The target was a bacterial NUDIX hydrolase: MIFSGPKVGVGVVVERQGRVLVGQRRGSHGQGHWALPGGHLEAGECPLACAQRELAEETGLQLDEPRLVAVSNDLYPEGLHYLTLFVTGTLGEGEPRCLEPQKCAGWHWFEWDQIPEPRFLSLDNLLHRPLLKPR

The starting antibody Fv, numbered sequentially along each chain: VH: EVQLLESGGGLVQPGGSLRLTCATSGFDDDSSLLSWVRQAPGKGLEWVSSYLVSRGSTYYADSVKGRFTISRDNSKSTLSLHMNSLRAEDSALYFCAKRNIDPLDVDDKDSWGQGTLVTVSS VL: DIQMTQSPSTLSASVGDRVTITCRASQSIDYDLAWYQQKPGKAPKLLIYTADNLQSGVPSRFSGSGSGTEFTLTISSLQPDDFATYYCQHYYRLPYTFGQGTKVEIK

A model of the two together, with the target as the first chain:
């Protein structure tokens, strides 16, 4: 029997002038919900490197000096379970591009208290139920 | 790539039993929903049963509850449908299907086998 | 269980026609809807996932729209290869049920 344990995801918290980057999901469960850039932690991959990779793949932005800032426990429908690691860092120059339009409807900057609803589970848990509080 | 191959279909009398199998070689993991879907001649697609790999949970259409049992052998990557008390209405082409239900995964949304034919006739 | 209802059941059309097929869910399924094409004796082929996302390798004349309870599959200019039966399926929560199908026939 293959044991189905929790998986690890990475969410990327990028900020400019007090605003955070979020986009509306496409192509998967939770389409239309607002989410951070991110994805699966792959086998053998450091979570900090995962955050850099996902941000670059999805937006073309470079994340420097990545650091872990929060954790959430995400219980998705159908019994899927993720522990999500939230990584931030210093953002390079340029504006986010929508490099994976089948996965995201575009990237937008919002103040933390003005992020629109509905929100994807990991983002909602980050905002309301983190296991490790952001600094 | 996931390859799905059904077998075990055949001709059976009403009240009889059959065991269908589906080899799920390739990409098969805890994000998989494995299903049997049937299609009677000239009719539409009908969901029959599903096995949710992450929880080991089983689901059945009302038309087959109590007569059919879905099971999975994880060590052999084999999905089975044990069909008992077969009726003429169960005659159909039976497809095995796999769907990735992980919300963080966007690759390979589903795969289908080519089906195995079950005929229930006197 | 969530019921899926397609219309029309059968549609006669000519090559070049714009074809529209609708699917109604008995309750909201958000965007969790797939469209399949099926030809006799073959497995269903996924065309559209998550209501409006085109599957890789599917011609751009196919498109999907809708959310909640009402969904539409559109073929902008019908081709000979498109005469087939089309099914919607939701995957909002188990069980993932199908519509009754729409057969697109040559006029």
């Amino acid at each position: 029997m293959i044991f189905s344990g929790p998986k690890v995801g990475v969410g990327v918290v990028v900020e400019r002038q007090g605003r955070v980057l979020v986009g509306q999901r496409r192509g998967s469960h939770g389409q239309g919900h607002w989410a951070l850039p991110g994805g699966h932690l792959e086998a053998g991959e450091c979570p900090l490197a995962c955050a850099q990779r996902e941000l670059a793949e999805e937006t073309g932005l470079q994340l420097d000096e990545p650091r872990l800032v929060a954790v959430s426990n995400d219980l998705y429908p159908e019994g899927l379970h993720y522990l999500t690691l939230f990584v931030t860092g210093t953002l390079g120059e340029g504006e986010p591009r929508c490099l994976e339009p089948q996965k995201c409807a575009g990237w937008h900057w919002f103040e933390w208290d003005q992020i629109p609803e509905p929100r994807f589970l990991s983002l909602d848990n980050l905002l309301h139920r983190p296991l490790l509080k952001p600094r | 790539e996931v390859q799905l191959l059904e077998s075990g279909g055949g001709l059976v009398q009403p009240g009889g039993s059959l065991r269908l199998t589906c080899a799920t070689s390739g990409f098969d993991d805890d994000s998989s929903l494995l299903s049997w879907v049937r299609q009677a001649p000239g009719k539409g697609l009908e969901w029959v049963s599903s096995y949710l790999v992450s929880r080991g949970s089983t689901y059945y259409a009302d038309s087959v509850k109590g007569r059919f049992t879905i099971s999975r052998d994880n060590s052999k990557s084999t999905l089975s449908l044990h069909m008992n008390s077969l009726r003429a209405e169960d005659s159909a082409l039976y497809f095995c299907a796999k769907r990735n239900i992980d919300p963080l995964d966007v690759d390979d949304k589903d795969s289908w086998g080519q089906g195995t034919l079950v005929t229930v006739s006197s | 269980d969530i019921q899926m209802t397609q219309s029309p059941s059968t549609l006669s059309a000519s090559v070049g026609d714009r074809v529209t097929i609708t699917c109604r869910a008995s309750q909201s399924i958000d965007y969790d809807l797939a469209w399949y094409q099926q030809k006799p004796g073959k497995a269903p082929k996924l065309l559209i996932y998550t209501a409006d996302n085109l599957q890789s390798g599917v011609p751009s004349r196919f498109s999907g729209s809708g959310s909640g309870t009402e969904f539409t599959l559109t073929i902008s200019s019908l081709q000979p290869d498109d005469f087939a039966t089309y099914y919607c399926q939701h995957y909002y929560r188990l069980p993932y049920t199908f519509g009754q199908g729409t057969k697109v026939e040559i006029k």

All structures and outcomes described here were computed from models of the binding interface, and none was measured.

## Heavy-chain R55N

The first candidate carried R55N in heavy-chain CDR-H2, where the arginine had rested against target G79. The swap was predicted to strengthen binding, and this candidate replaced the starting design as the reference, the basis for further swaps and comparisons.

N55 only grazed G79, while heavy-chain D29 gained a salt bridge to target K7. Since the asparagine added little contact itself, the benefit may have come from removing a long, positively charged side chain.

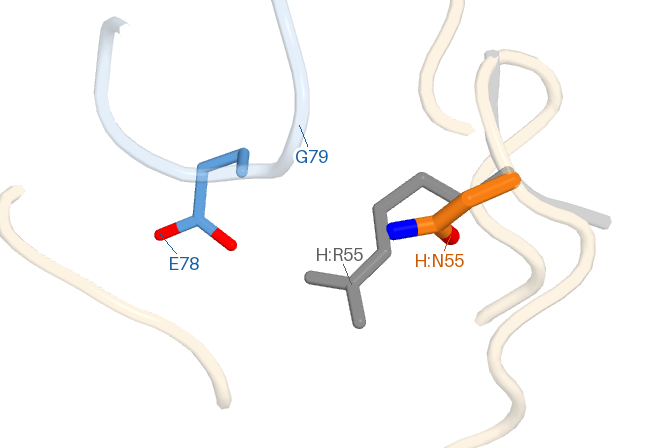
Heavy-chain R55N is shown beside target E78 and G79, with the old side chain gray, the new one orange and target residues blue. Dashes in these pictures mark polar contacts in a single prediction; the description keeps to bonds found in a majority of the models.

## Light-chain L94R

In CDR-L3, light-chain L94 lay against target E78 and hydrogen-bonded to it through its own backbone. The L94R candidate performed about as well as the reference in silico and was not kept.

The arginine still packed against E78 and hydrogen-bonded to its backbone, but formed no salt bridge. Heavy-chain L52 shifted from target E78 to G79, and the heavy-chain D29 salt bridge disappeared. Simply placing a positive charge near the glutamate apparently offered no advantage.

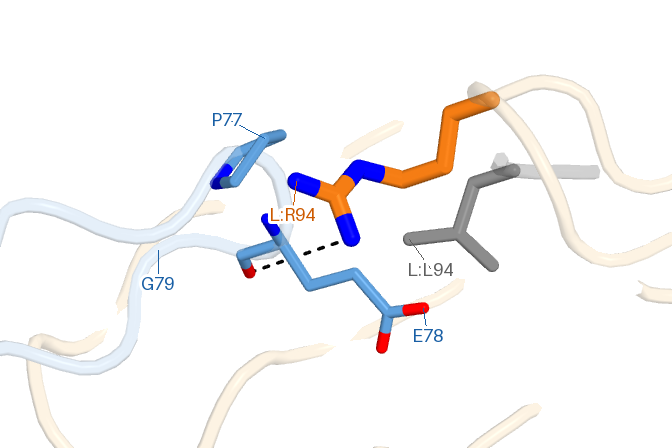
Light-chain L94R is shown with target P77, E78 and G79.

## Heavy-chain D102L

Heavy-chain D102, in CDR-H3, formed a salt bridge with target K7 and both packed against and hydrogen-bonded to target Y82. The D102L swap was predicted to weaken binding greatly, and the aspartate stayed.

The leucine could not be placed reliably, so its contacts were unknown. Leucine is roughly the shape of aspartate but has neither charge nor side-chain hydrogen bonding, which suggested that this site depended on the carboxylate.

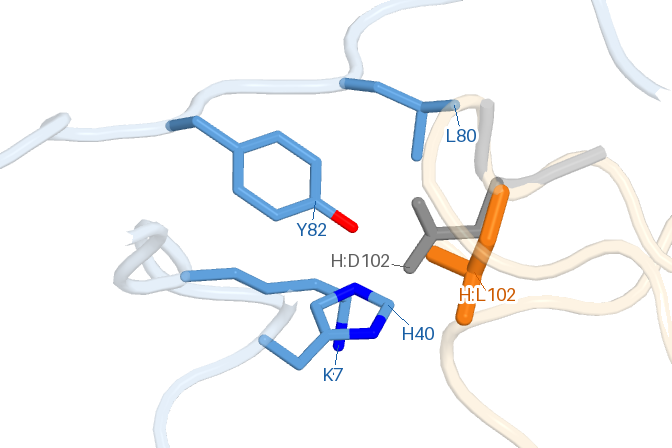
Heavy-chain D102L appears among target K7, H40, L80 and Y82.

## Light-chain N53K

The N53K swap replaced a light-chain CDR-L2 asparagine that hydrogen-bonded to target R26 and Q31. By the model, this candidate was far less likely to bind than the reference.

The lysine gave up those bonds and reached the backbone of target Q102 instead. Light-chain D32 also lost its hydrogen bond to target H29, and light-chain Y49 came away from target G27. A short, neutral amide probably suited the neighborhood of R26 better than a long cation, and new contacts elsewhere did not compensate.

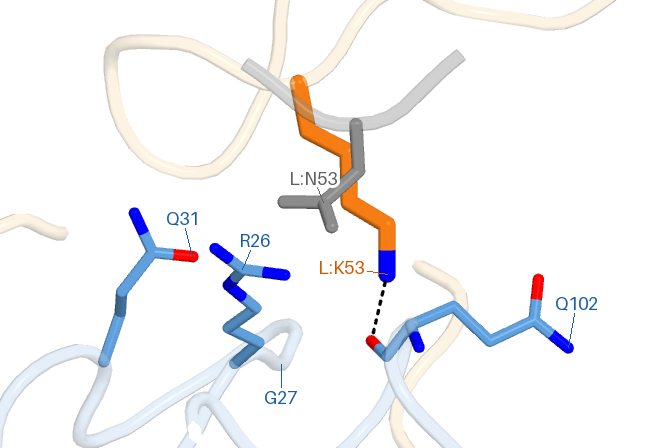
Light-chain N53K is drawn with target R26, G27, Q31 and Q102.

## Heavy-chain N55S

Heavy-chain N55, in marginal contact with target G79, was shortened by the N55S swap. Predicted binding was essentially unchanged, and the reference kept asparagine.

The serine merely brushed target M1 and E78. The similar showing of these small polar residues fitted the idea that the earlier gain came from removing arginine.

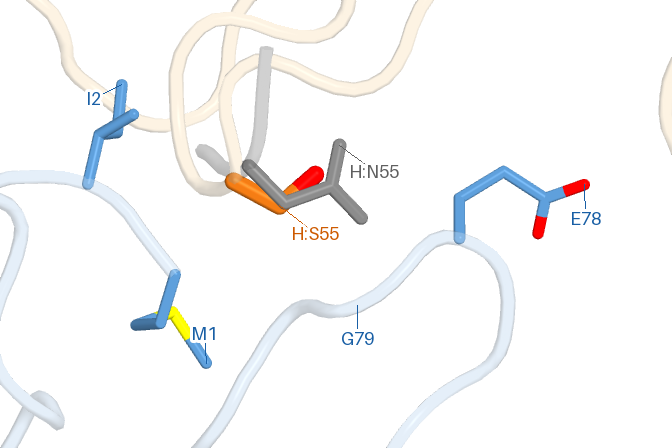
Heavy-chain N55S is shown near target M1, I2, E78 and G79.

## Heavy-chain L52R

Heavy-chain L52 in CDR-H2 packed against target E78, and L52R put a positive side chain in its place. The candidate underperformed the reference in silico by a wide margin.

R52 kept the packing and hydrogen-bonded to the E78 backbone without pairing with its charge. Heavy-chain I101 lost contact with target L80, and light-chain L94 lost its backbone hydrogen bond to E78. The larger side chain may have crowded its neighbors while bringing an unpaired charge into the interface.

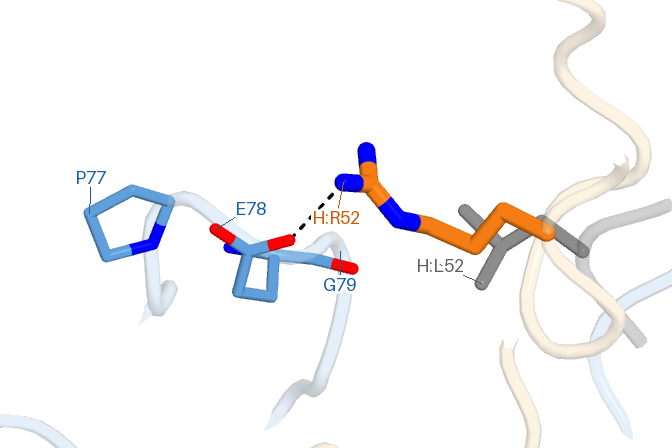
Heavy-chain L52R appears beside target P77, E78 and G79.

## Heavy-chain K109F

The next candidate carried K109F in heavy-chain CDR-H3, where the lysine only skimmed target G27 and S28. It was about as likely to bind as the reference, by the model, and was set aside.

The phenylalanine found no consistent partner on the target. This position seemed too peripheral for either a charge or an aromatic ring to matter much.

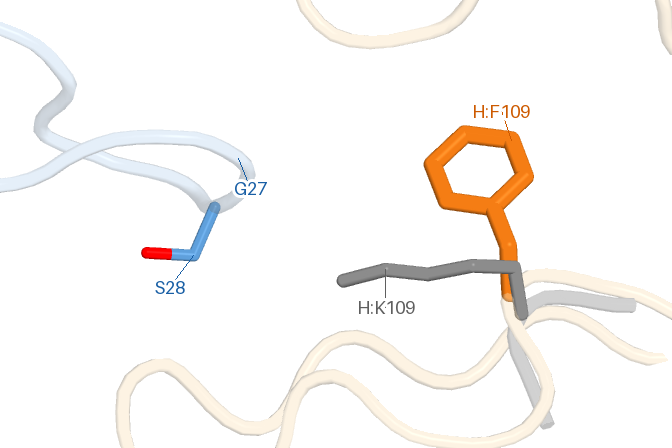
Heavy-chain K109F is drawn with target G27 and S28.

## Light-chain Y31I

Light-chain Y31 in CDR-L1 rested on target Q31. Exchanging its ring for a branched aliphatic group, Y31I, was predicted to weaken binding sharply, so the tyrosine remained.

The model gave no dependable placement for the isoleucine, leaving no contacts to explain the result. One possibility was that the flat tyrosine ring offered the glutamine a surface that isoleucine could not.

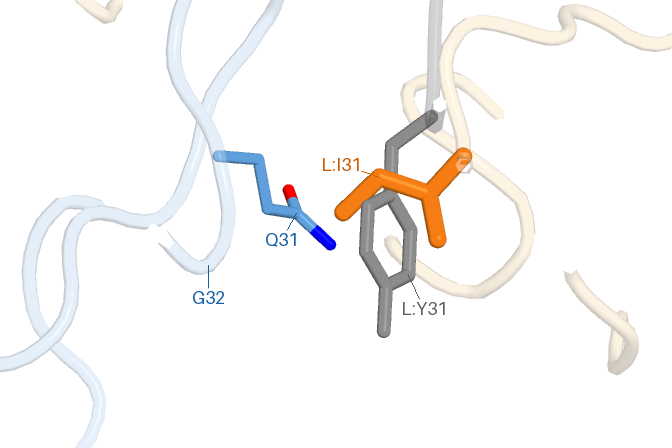
Light-chain Y31I is shown beside target Q31 and G32.

## Light-chain Y96K

The Y96K swap altered a light-chain CDR-L3 tyrosine that made only glancing contact with target E78. The candidate neither outperformed nor underperformed in silico, and the reference stood.

The lysine's contact with E78 was just as faint. Heavy-chain L52 moved from target E78 to G79, and both the heavy-chain D29 salt bridge and the light-chain L94 backbone hydrogen bond were lost. These changes carried no evident net cost, suggesting that neither bond was decisive alone.

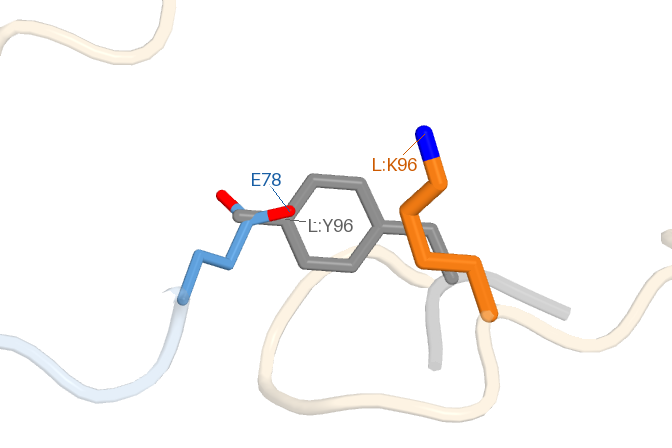
Light-chain Y96K is shown with target E78, with the old binder superimposed on the new pose.

## Heavy-chain V106F

Heavy-chain V106 in CDR-H3 packed against target K103, and V106F enlarged it to an aromatic residue. By the model, the candidate was more likely to bind, and it became the reference, carrying heavy-chain R55N/V106F.

The phenylalanine retained K103 and extended over target G27 and S28. Light-chain D32 and Y91 also gained packing against target H29. Glycine leaves the backbone accessible to a flat ring, so the gain plausibly came from covering a stretch of loop beyond the reach of valine.

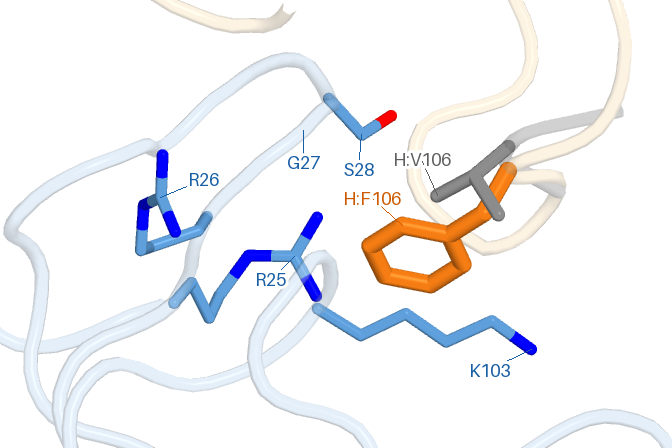
Heavy-chain V106F appears with target R25, R26, G27, S28 and K103.

## Heavy-chain P103S

In CDR-H3, heavy-chain P103 nestled against target Y76 and F120 while its backbone hydrogen-bonded to target R25 and S28. The P103S candidate badly underperformed the new reference in silico.

Serine preserved the backbone bonds and the F120 contact but lost Y76, and light-chain D32 no longer packed against target H29. Backbone bonding was apparently not enough. Proline probably supplied both a nonpolar surface for the aromatic residues and a restraint on the loop's shape.

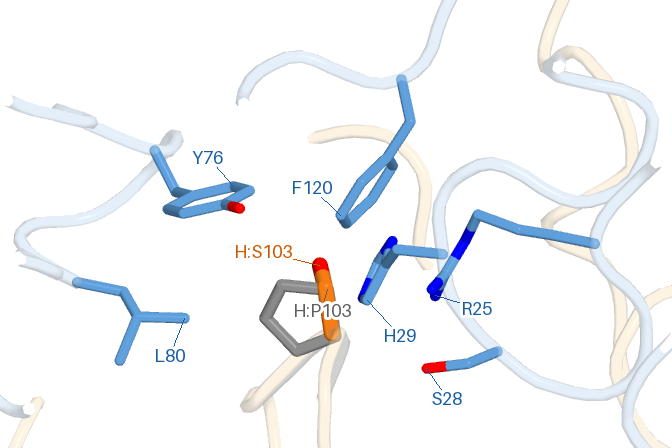
Heavy-chain P103S is drawn among target R25, S28, H29, Y76, L80 and F120.

## Light-chain T50Q

Light-chain T50 in CDR-L2 lay against target G27, S28 and Q31, and its backbone hydrogen-bonded to Q31. The T50Q candidate outperformed the reference in silico, and the swap was carried forward alongside heavy-chain R55N/V106F.

Glutamine kept the same partners, and the gains appeared in CDR-H3. Heavy-chain P103 now packed against target H29, and the backbone of heavy-chain D105 hydrogen-bonded to target S28. The benefit may therefore have been indirect, with the longer side chain helping the target loop settle against the heavy chain.

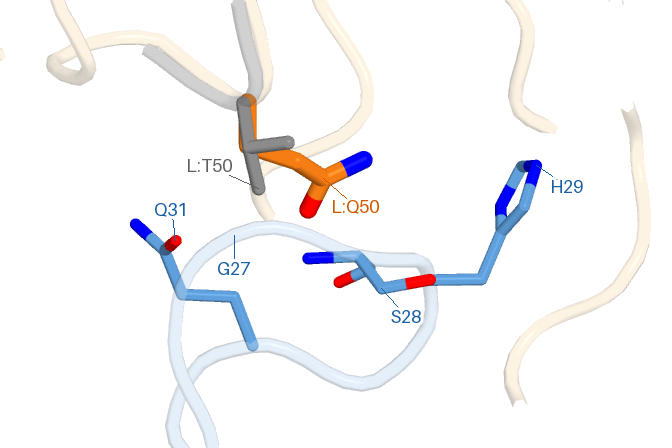
Light-chain T50Q is shown with target G27, S28, H29 and Q31.

## Light-chain N53S

The N53S swap put a smaller polar group in place of the light-chain asparagine that bonded to target R26 and Q31. It was predicted to weaken binding and was not adopted.

Serine made only faint contact with target R26, G27 and Q31, and was probably too short to keep the hydrogen bonds. Lysine had lost the same bonds, so both candidates pointed to the reach and bonding pattern of the asparagine amide.

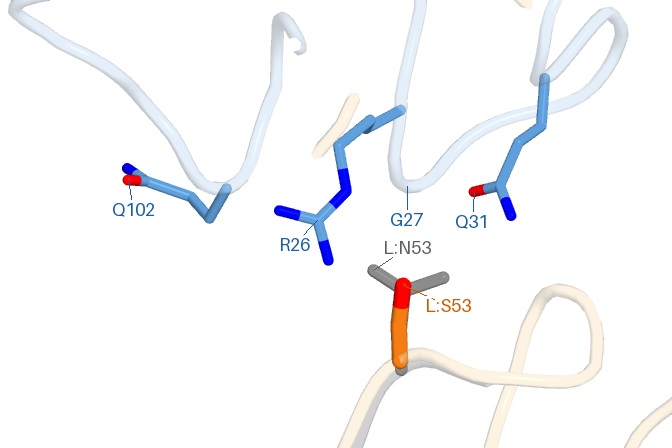
Light-chain N53S appears near target R26, G27, Q31 and Q102.

## Heavy-chain G56I

Heavy-chain G56 in CDR-H2 scarcely met target M1. Adding a branched side chain through G56I left predicted binding about where it was, and the reference kept glycine.

The isoleucine made no lasting target contact, although the backbone of heavy-chain S54 gained a hydrogen bond to target S4. The added nonpolar surface seemingly had nothing to cover.

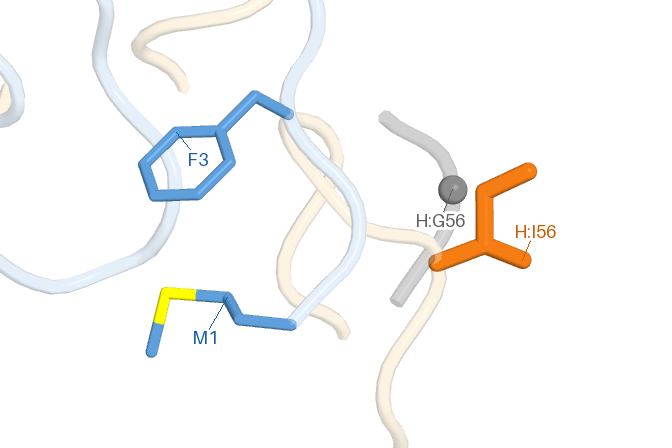
Heavy-chain G56I is drawn with target M1 and F3.

## Heavy-chain L52F

With L52F, the heavy-chain leucine lying against target E78 became aromatic. The model rated this candidate much less likely to bind than the reference.

The ring still met E78, and heavy-chain S54 gained a hydrogen bond to that residue's backbone. However, E78 lost its packing with heavy-chain I101 and its hydrogen bond with light-chain L94, while light-chain Q50 lost target G27. Arginine and phenylalanine differ in chemistry but are both larger than leucine, making crowding a plausible common cause.

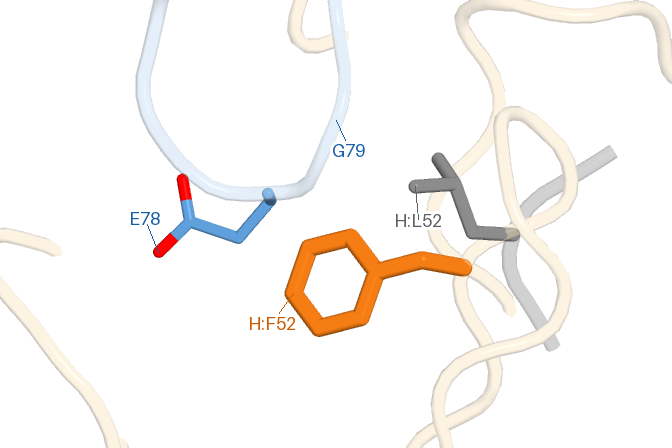
Heavy-chain L52F is shown beside target E78 and G79.

## Light-chain Y31L

The Y31L swap placed leucine where the light-chain tyrosine leaned on target Q31. A large weakening of binding was predicted, and the reference was retained.

Leucine still packed against Q31, and light-chain Q50 gained a hydrogen bond to the Q31 backbone. Yet heavy-chain P103 lost its bond to target S28 and its contact with H29, and heavy-chain F106 lost target G27. Together with Y31I, this suggested that tyrosine helped position the target loop in a way these aliphatic residues could not.

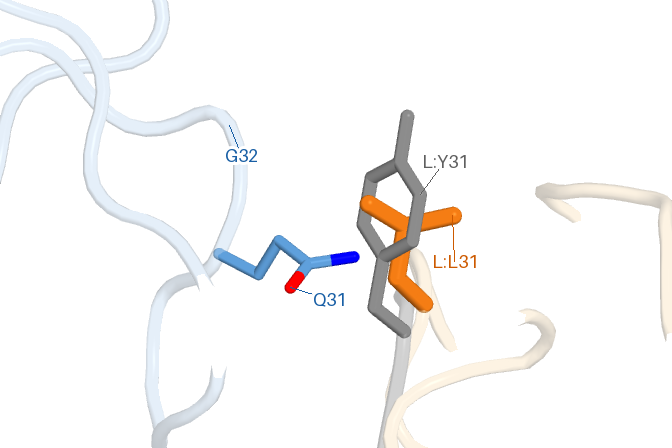
Light-chain Y31L appears with target Q31 and G32.

## Heavy-chain P103Y

In the reference, heavy-chain P103 touched target H29, Y76 and F120, with its backbone bonded to target R25 and S28. The P103Y candidate underperformed in silico and was not kept.

Tyrosine retained R25, H29 and Y76 and reached target P77 and L80, but lost F120 and the S28 bond. Heavy-chain I101, D102 and D105 also gave up interactions. As with serine, removing proline probably disturbed the fit of CDR-H3, and a broader side chain did not make up for it.

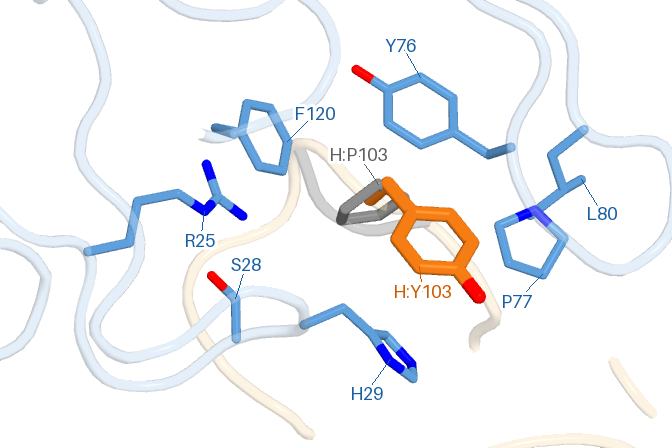
Heavy-chain P103Y is drawn among target R25, S28, H29, Y76, P77, L80 and F120.

## The resulting design

The best design combined heavy-chain R55N/V106F with light-chain T50Q. It far outperformed the starting design in silico, and its interface was predicted with confidence.

Its sequence was: VH: EVQLLESGGGLVQPGGSLRLTCATSGFDDDSSLLSWVRQAPGKGLEWVSSYLVSNGSTYYADSVKGRFTISRDNSKSTLSLHMNSLRAEDSALYFCAKRNIDPLDFDDKDSWGQGTLVTVSS VL: DIQMTQSPSTLSASVGDRVTITCRASQSIDYDLAWYQQKPGKAPKLLIYQADNLQSGVPSRFSGSGSGTEFTLTISSLQPDDFATYYCQHYYRLPYTFGQGTKVEIK

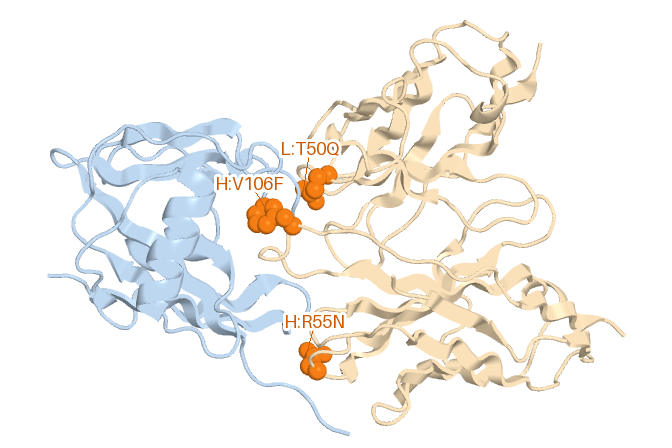
The whole final complex is shown with the target pale blue, the binder pale orange and the side chains that differ from the start as orange spheres.

The predictions favored a CDR-H3 with a carboxylate at heavy-chain 102 for target K7 and Y82, proline at heavy-chain 103 against target Y76 and F120, and an aromatic ring at heavy-chain 106 spanning target R26 to S28 and K103. Heavy-chain L104 also packed against target Y82 and F120, although it was never varied.

Along the target loop from R26 to Q31, the model preferred tyrosine at light-chain 31, glutamine at light-chain 50 and a hydrogen-bonding asparagine at light-chain 53. Near target E78 and G79, it favored the moderate bulk of leucine at heavy-chain 52 and a small, neutral polar residue at heavy-chain 55.

The predictions argued against enlarging heavy-chain L52 or giving up the heavy-chain D102 charge, the heavy-chain P103 ring, the light-chain Y31 ring or the light-chain N53 amide. Positive charges near target E78 brought no predicted benefit, nor did nonpolar bulk at the peripheral heavy-chain positions 56 and 109. Added size was favored where it accompanied closer contact with target G27 to H29 and left the central CDR-H3 interactions in place.